Antibody Fv design against a bacterial GGDEF domain-containing protein

Target sequence: MVTGDQLLKEIGGRLTGLLRQNDTVARLGGDEFVVLLSEIGKMDNAGEVAKKIIKAIAEPFVYTGHRINSSTSIGIAMYPEDGEDTEKMLKNADAAMYYAKSQGRSNYQFFANVQEI

Starting Fv: VH: DVQLQESGPSLVKPSQTLSLTCSVTGDSITNDDWSWIRKFPGNRLEYMGYVTQSGSAFYNPSLKSRISITRDTSKNQYYLDLNSVTTEDTATYYCANLSLSYWGQGTLVTVSA VL: DIVLTQSPATLSVTPGNSVSLSCRASQSVVKLLHWYQQKSHESPRLLIKFVKKLESGIPSRFSGSGSGTDFTLSINSVETEDFGMYFCQQWALRTATFGGGTKLEIK

Structure prediction before any mutation:
Amino acid sequence: MVTGDQLLKEIGGRLTGLLRQNDTVARLGGDEFVVLLSEIGKMDNAGEVAKKIIKAIAEPFVYTGHRINSSTSIGIAMYPEDGEDTEKMLKNADAAMYYAKSQGRSNYQFFANVQEI
Amino acid sequence: DVQLQESGPSLVKPSQTLSLTCSVTGDSITNDDWSWIRKFPGNRLEYMGYVTQSGSAFYNPSLKSRISITRDTSKNQYYLDLNSVTTEDTATYYCANLSLSYWGQGTLVTVSA
Amino acid sequence: DIVLTQSPATLSVTPGNSVSLSCRASQSVVKLLHWYQQKSHESPRLLIKFVKKLESGIPSRFSGSGSGTDFTLSINSVETEDFGMYFCQQWALRTATFGGGTKLEIK
Repeated sequence: MVTGDQLLKEIGGRLTGLLRQNDTVARLGGDEFVVLLSEIGKMDNAGEVAKKIIKAIAEPFVYTGHRINSSTSIGIAMYPEDGEDTEKMLKNADAAMYYAKSQGRSNYQFFANVQEI
Repeated sequence: DVQLQESGPSLVKPSQTLSLTCSVTGDSITNDDWSWIRKFPGNRLEYMGYVTQSGSAFYNPSLKSRISITRDTSKNQYYLDLNSVTTEDTATYYCANLSLSYWGQGTLVTVSA
Repeated sequence: DIVLTQSPATLSVTPGNSVSLSCRASQSVVKLLHWYQQKSHESPRLLIKFVKKLESGIPSRFSGSGSGTDFTLSINSVETEDFGMYFCQQWALRTATFGGGTKLEIK
């Protein structure tokens, strides 16, 4: 169905609209996206961006007269605490995302939260 | 609240496609990710894969060339297709949510000539 | 590829005694390790999530511990309804793996 592709395109646009010029959005495949925040500094700042993303994705999407609601779960890995290379960072962000999904819809978790369980 | 029920054939011939349905009640399948798991004779469990809230699927690498997990949100159902089965695919098949906190009753599928 | 090795394969116990079931990972595993019980003719039941968090409705005689590669499920004062299979499970990289299981049976 064309609706799935249109939803993913809308999500990509919402993400790009939230981010600064030096931040990066990439689609990993399917419904998974990676956001790189180049100069975020502190965990609190990453959390604030995650909250904005969650709010933006939760806004209804209307396509061909139909209202489509979406939600997202976000895992956050902090460089260098949560890995010093891309592979480790992505692995740990994935673990945090899984934890976020298990805690409910439309939330975010840092990898540090997983370690502090 | 949430209940899952597997359905489909109990006997499949080698080389055919095993097709199962999971019917979900008590919540919309758009509100979670949904898994398939199987238990072989001898009590070994294998995670097969899951379908996400948006309809994307992710698979155990050992099955990737043979497995398809799809869904139909209008029926609140999701599906397993496993191609080119052999007798080694004889197992009890379970549907479950992503966190594996809700499980179906399981359905035994025997692959036999 | 993470392999979870459970030991012993079979554990015989007299009701009232306490037991510990081992789950060892081939690589260090984050806290995404869970424990399940499966009795004959039943579906698996989640007992403990995230190493040590008891699932709602599960008796307090069950507990979990461990980190890194070594994880333990403990049952204090085993009751007759506790006999059955126990599995550990971990999540990594959009898939899961299960241990081979431990059968808990009456001595």

Residues are numbered sequentially along each chain, not by an antibody scheme. The structures and outcomes described here were all computed, and none was measured in a binding experiment.

The site had two main parts. A polar patch, made up of target G30, D31 and E32 together with S71 and R105, faced mostly CDR-H1 and CDR-H2. A helical surface carrying target A95, Y98, Y99 and K101, along with the C-terminal residues from F111 to I117, faced the light-chain loops and CDR-H3. Each candidate was made from the parent, meaning the best design up to that point, and compared with it.

1. Heavy-chain N31→D + light-chain V30→W was predicted to bind far worse than the starting Fv. In the parent, the asparagine hydrogen-bonded to target R105, and the valine rested against target F111 and V114. The candidate could not be placed reliably on the target, so its contacts are unknown. Aspartate would normally suit a neighbouring arginine, which casts some suspicion on the bulk of the tryptophan, but neither swap was tested alone.

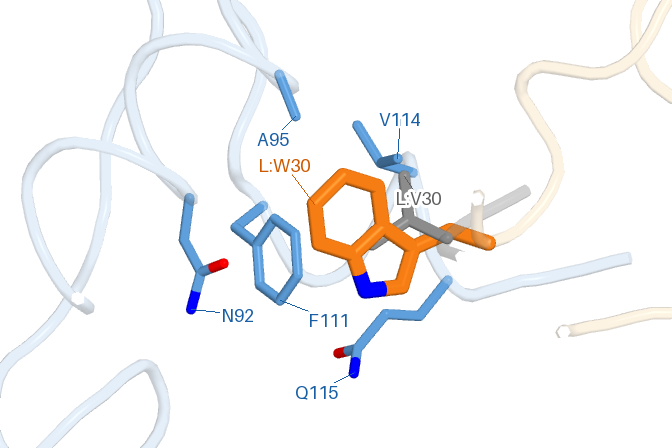
Light-chain V30→W is shown near target A95, F111, V114 and Q115, with the old side chain in gray, the new one in orange and target residues in blue. In every panel, a dashed line is a polar contact in that particular model; the text counts only contacts that most of the models share.

2. Heavy-chain N31→Y + light-chain F50→Q + light-chain W91→M was much less likely to bind, by the model. The parent's phenylalanine lay against target Y99 and I117, and its tryptophan against target Y98. The swaps removed both aromatic side chains and replaced the asparagine that bonded to target R105. No dependable complex emerged. Losing broad ring surfaces beside the target's tyrosines is a plausible cause, although the asparagine may also have mattered.

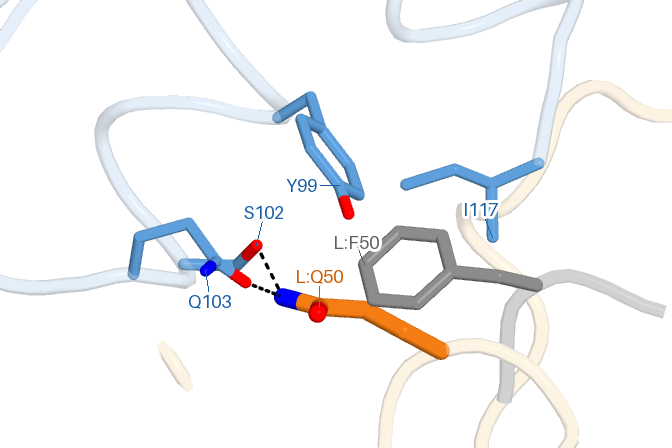
Light-chain F50→Q is shown with target Y99, S102, Q103 and I117.

3. Light-chain W91→I + light-chain L93→I was predicted to be strongly deleterious. Before the swaps, the tryptophan met target Y98, while the leucine touched target K91 and made a backbone hydrogen bond to target D94. The new binding geometry was too uncertain to interpret. Isoleucine is hydrophobic, but it branches close to the backbone and has no flat ring, so the result suggests that shape mattered in CDR-L3 as well as hydrophobicity.

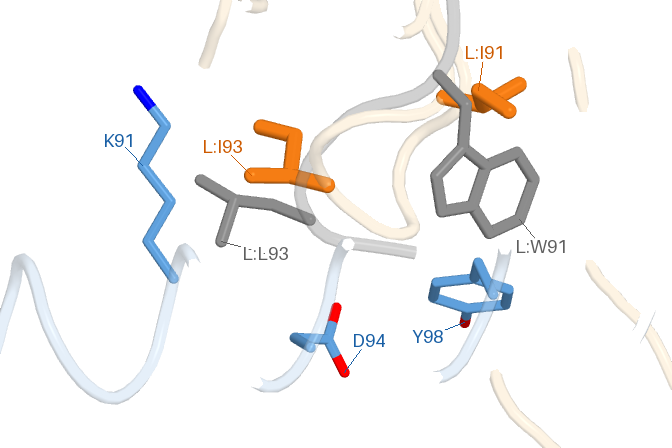
Light-chain W91→I and L93→I appear beside target K91, D94 and Y98.

4. Heavy-chain S56→K + heavy-chain F58→H + light-chain L93→H was predicted to bind worse. The lysine gained a salt bridge to target D5 and contact with target L8, but lost the serine's hydrogen bond to the target D31 backbone and approached the positive charge of target R27. Heavy-chain H58 stayed against target E32 and added a hydrogen bond to target D31. Light-chain H93 still touched target K91, without the backbone bond to target D94. Repulsion and lost bonds may have outweighed the new contacts.

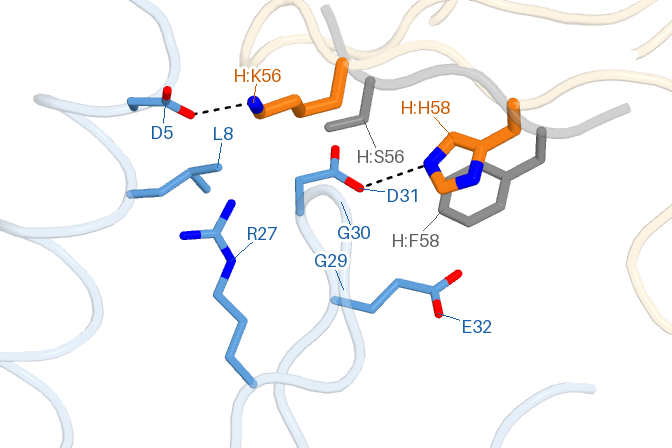
Heavy-chain S56→K and F58→H are shown among target D5, L8, R27, D31 and E32.

5. Heavy-chain S56→A + light-chain H34→E was less likely to bind, by the model. Alanine remained against target G30 and D31, but without a hydroxyl it lost the bond to the D31 backbone. The histidine had only grazed target Y98, and the glutamate found no consistent partner on the target. The cost could have come from the missing hydroxyl or from an unpaired charge near the interface. The starting Fv remained the parent.

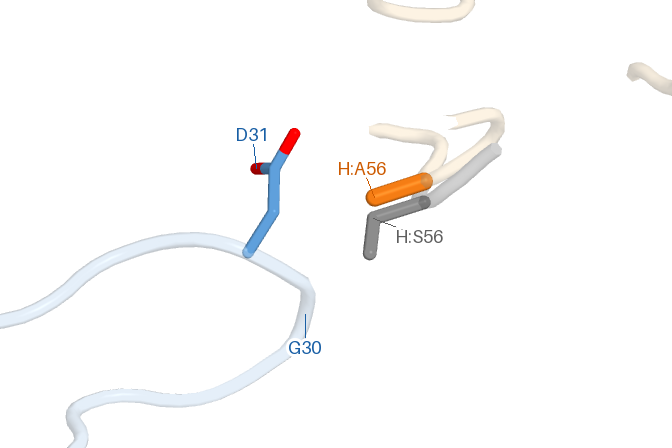
Heavy-chain S56→A is shown next to target G30 and D31.

6. Heavy-chain F58→Y + light-chain L32→I was predicted to be beneficial, and both swaps were carried forward. Tyrosine kept the ring contact with target E32 and added hydrogen bonds to target D31 and to the backbone of target G29 and D31. Isoleucine sat against target A95 and Y98, as leucine had. Elsewhere, target R105 gained salt bridges from heavy-chain D32 and D33 and a hydrogen bond from heavy-chain Q53. A hydroxyl suits the exposed polar groups of a turn, but the gain could also reflect the isoleucine or the tighter network around R105.

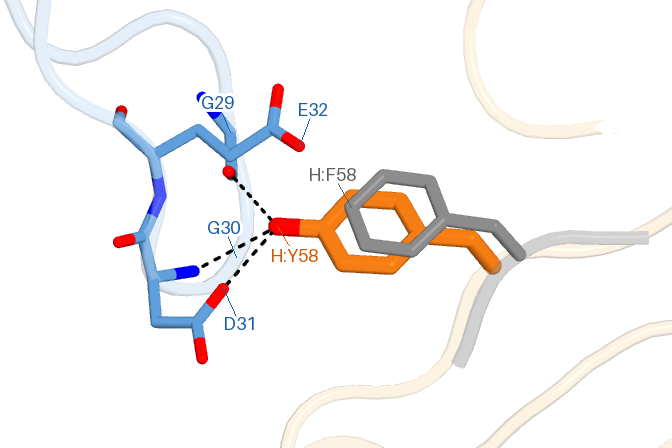
Heavy-chain F58→Y is shown alongside target G29, G30, D31 and E32.

7. Heavy-chain T52→L + light-chain W91→H was predicted to bind far worse than the new parent. The threonine had both touched and hydrogen-bonded to target D31, and leucine is larger and has no side-chain donor. Histidine offers target Y98 a smaller, more polar ring than tryptophan does. Either change could have disrupted the interface, but the prediction settled on no trustworthy arrangement in which to check.

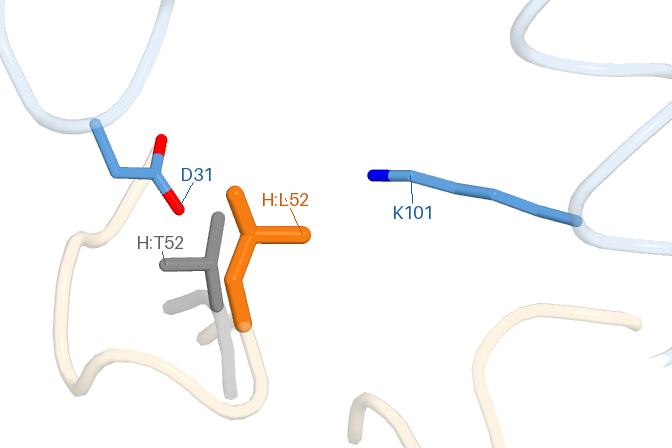
Heavy-chain T52→L appears with target D31 and K101.

8. Heavy-chain S54→R + heavy-chain S99→L was more likely to bind, by the model, and became the parent. Serine 54 had hydrogen-bonded to target D31. Arginine formed a salt bridge with that aspartate, bonded to the backbone of target D31 and S71, and reached target L7. In CDR-H3, serine 99 had scarcely met target Y98, whereas leucine settled against target Y98 and S102. Both longer side chains seem to have used space that the serines left open, offsetting packing lost between heavy-chain Q53 and target R105 and between light-chain L93 and target D94.

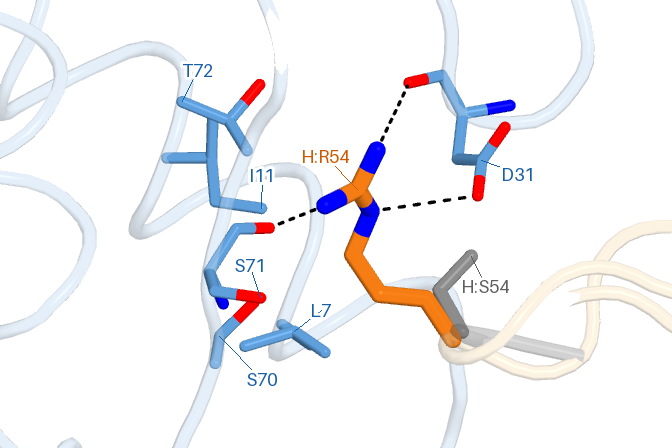
Heavy-chain S54→R is shown among target L7, I11, D31 and S71.

9. Heavy-chain Y58→F + light-chain R94→N was predicted to be neutral, and the parent was kept. Phenylalanine retained contact with target E32 but gave up the tyrosine's hydrogen bonds. Asparagine replaced the arginine's salt bridge to target E32 with a hydrogen bond, and light-chain L93 regained contact with target D94. In this background, neither the hydroxyl nor the salt bridge appeared essential.

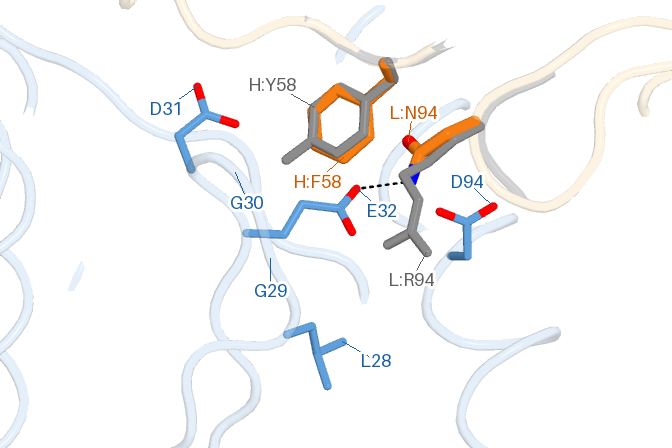
Heavy-chain Y58→F and light-chain R94→N are shown with target G29, D31, E32 and D94.

10. Heavy-chain L99→N + light-chain F50→M was predicted to be deleterious. Asparagine kept the leucine's contact with target S102 but not with target Y98. Methionine reached only target Y99 and I117, where phenylalanine had also covered Y98 and S102. Heavy-chain L98 came into contact with target Y98, while light-chain K31 lost target V114. Both swaps withdrew nonpolar surface from the same target tyrosine, which may explain the decline.

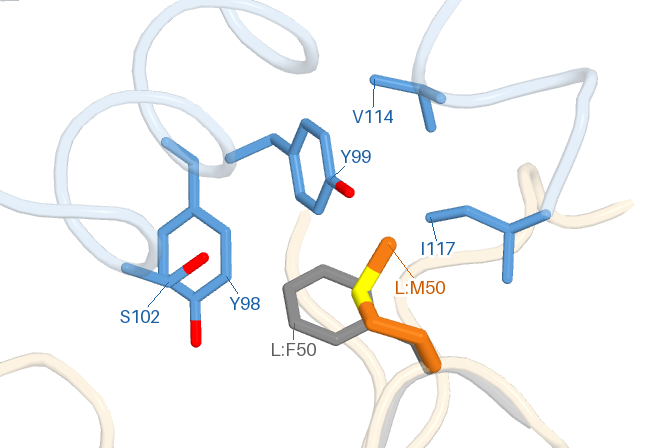
Light-chain F50→M appears beside target Y98, Y99, S102 and I117.

11. Heavy-chain Y58→L + light-chain L93→F was about as likely to bind as the parent, by the model, and was not adopted. Leucine lost the tyrosine's hydrogen bonds and only brushed target E32, and heavy-chain S56 lost its bond to the target D31 backbone. Phenylalanine lay against target L90 and D94 instead of K91, preserving the backbone bond to D94. Light-chain W91 also gained a hydrogen bond to target D94. The light-chain gains may have balanced the heavy-chain losses, or both positions may simply have been tolerant.

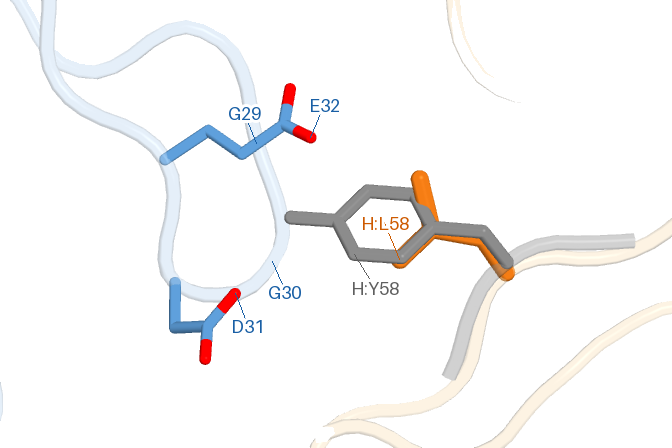
Heavy-chain Y58→L is shown near target G29, G30, D31 and E32.

12. Heavy-chain Y58→Q + light-chain F50→Y left predicted binding about the same, so the parent stayed. Glutamine made no lasting target contact in place of those with target G29, D31 and E32. The light-chain tyrosine preserved the ring contacts with target Y98, Y99 and I117 and hydrogen-bonded to target S102. Further hydrogen bonds appeared from heavy-chain Y50 to target E32, heavy-chain R54 to target S70, and light-chain W91 to target D94. These may have compensated for the loss at heavy-chain position 58.

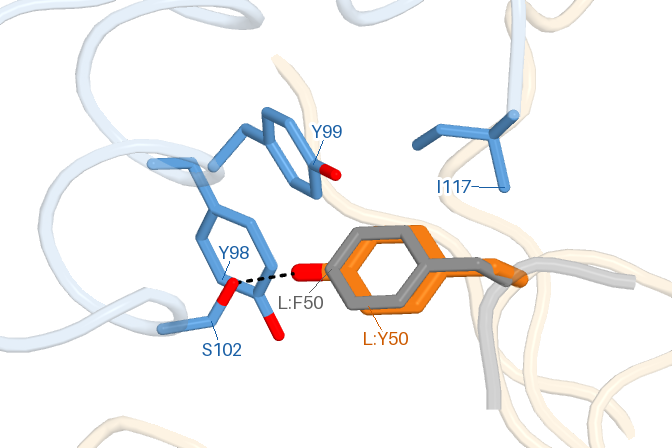
Light-chain F50→Y is shown with target Y98, Y99, S102 and I117.

13. Heavy-chain Q53→E + heavy-chain S56→R was predicted to bind worse. Glutamate exchanged the glutamine's hydrogen bonds to target S71 and R105 for a salt bridge with R105. Arginine still touched target D31, but lost the serine's contact with target G30 and its bond to the D31 backbone. Light-chain R94 gained a salt bridge to target D94 while coming close to the like charge of target K101. As in candidate 4, new salt bridges did not bring an improvement, possibly because a long cation fitted poorly at heavy-chain position 56.

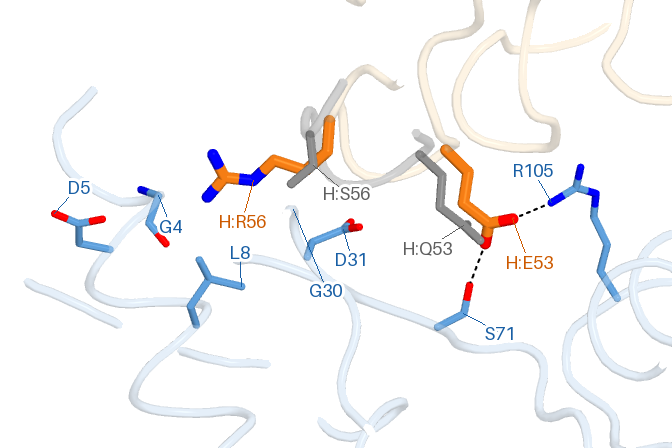
Heavy-chain Q53→E and S56→R are shown among target D5, G30, D31, S71 and R105.

14. Heavy-chain R54→G + light-chain F50→I + light-chain R94→G was much less likely to bind, by the model. The glycines eliminated the salt bridges to target D31 and E32. Heavy-chain G54 was left with only a backbone bond to target D31, and light-chain G94 with a glancing contact to target D94. Isoleucine held target Y99 and I117 but lost Y98 and S102, and target R105 lost its bonds to heavy-chain D33 and Q53. Despite some new contacts elsewhere, both parts of the site were stripped at once, which probably explains the size of the drop.

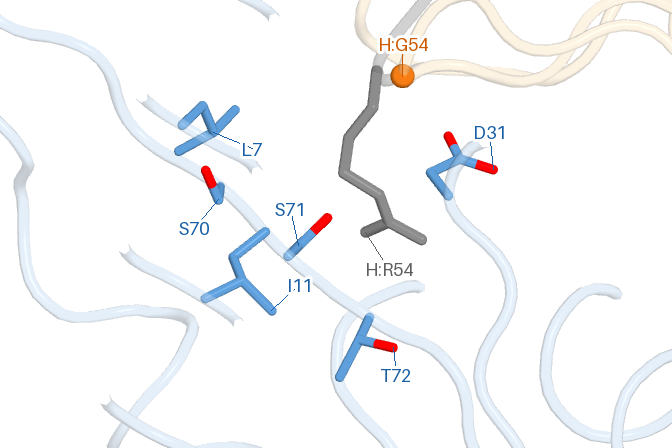
Heavy-chain R54→G appears with target L7, I11, D31 and S71.

15. Heavy-chain Q53→I + heavy-chain L98→F + light-chain L93→P was predicted to bind better, and all three swaps were kept. Heavy-chain L98 had made only marginal contact with target K101 and R105, whereas phenylalanine lay against target Y98 and K101. Isoleucine gave up the hydrogen bonds to target S71 and R105. Proline, which has no backbone NH, lost the bond to target D94 and the contact with target K91, but rested against D94 while light-chain W91 bonded to it. Heavy-chain S56 lost its hydrogen bond, and light-chain K31 and R94 lost some packing. The new ring or a stiffer CDR-L3 may have outweighed these losses, but no swap was isolated.

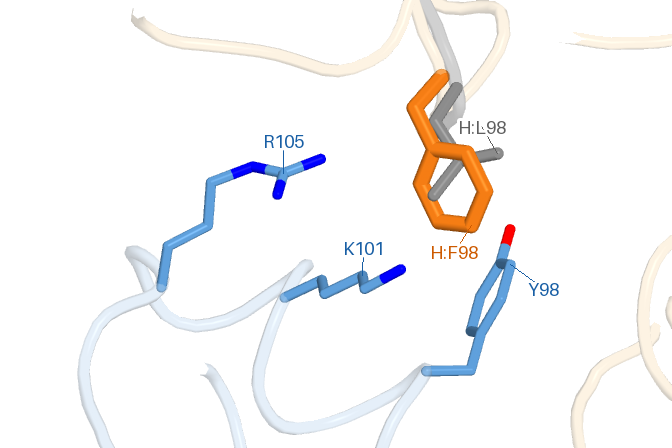
Heavy-chain L98→F is shown beside target Y98, K101 and R105.

Candidate 15 was the best design overall, with a confidently modelled interface, and was predicted to bind far better than the starting Fv. It carried heavy-chain Q53→I + S54→R + F58→Y + L98→F + S99→L and light-chain L32→I + L93→P.

Final Fv: VH: DVQLQESGPSLVKPSQTLSLTCSVTGDSITNDDWSWIRKFPGNRLEYMGYVTIRGSAYYNPSLKSRISITRDTSKNQYYLDLNSVTTEDTATYYCANFLLSYWGQGTLVTVSA VL: DIVLTQSPATLSVTPGNSVSLSCRASQSVVKILHWYQQKSHESPRLLIKFVKKLESGIPSRFSGSGSGTDFTLSINSVETEDFGMYFCQQWAPRTATFGGGTKLEIK

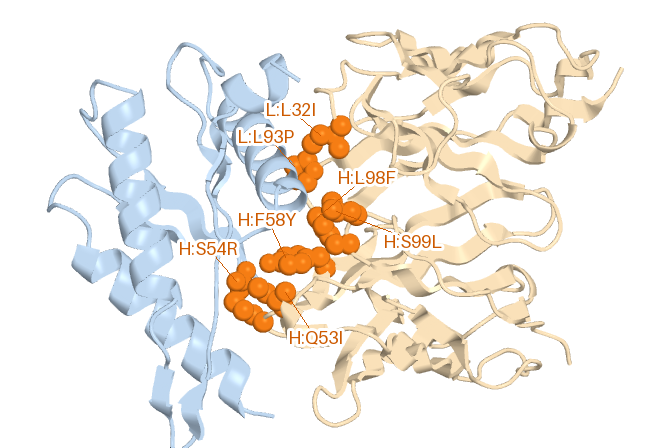
The whole final complex is shown with the target in pale blue, the Fv in pale orange and the side chains that differ from the start as orange spheres.

Because swaps always came in groups, the preferences at single positions are inferences. On the helix around target Y98, the predictions favored broad aromatic and nonpolar cover: tryptophan at light-chain 91, phenylalanine or tyrosine at light-chain 50, phenylalanine at heavy-chain 98 and leucine at heavy-chain 99, with light-chain I32 alongside. At the polar patch they favored complementary charges and hydrogen bonds, with heavy-chain R54 and T52 on target D31, heavy-chain D32 and D33 on target R105, and arginine or asparagine at light-chain 94 on target E32. Heavy-chain 58 and light-chain 93 accepted several kinds of side chain, and heavy-chain 53 did not need to be polar.

The predictions disfavored replacing light-chain W91, removing the ring at light-chain 50, and cutting the interface arginines back to glycine. They also favored keeping serine at heavy-chain 56 over alanine or a long cation, although its hydrogen bond proved dispensable and cannot be the whole reason. Swaps at heavy-chain N31 and T52 and at light-chain V30 and H34 appeared only in candidates predicted to bind worse, so the original residues are the safer choice there.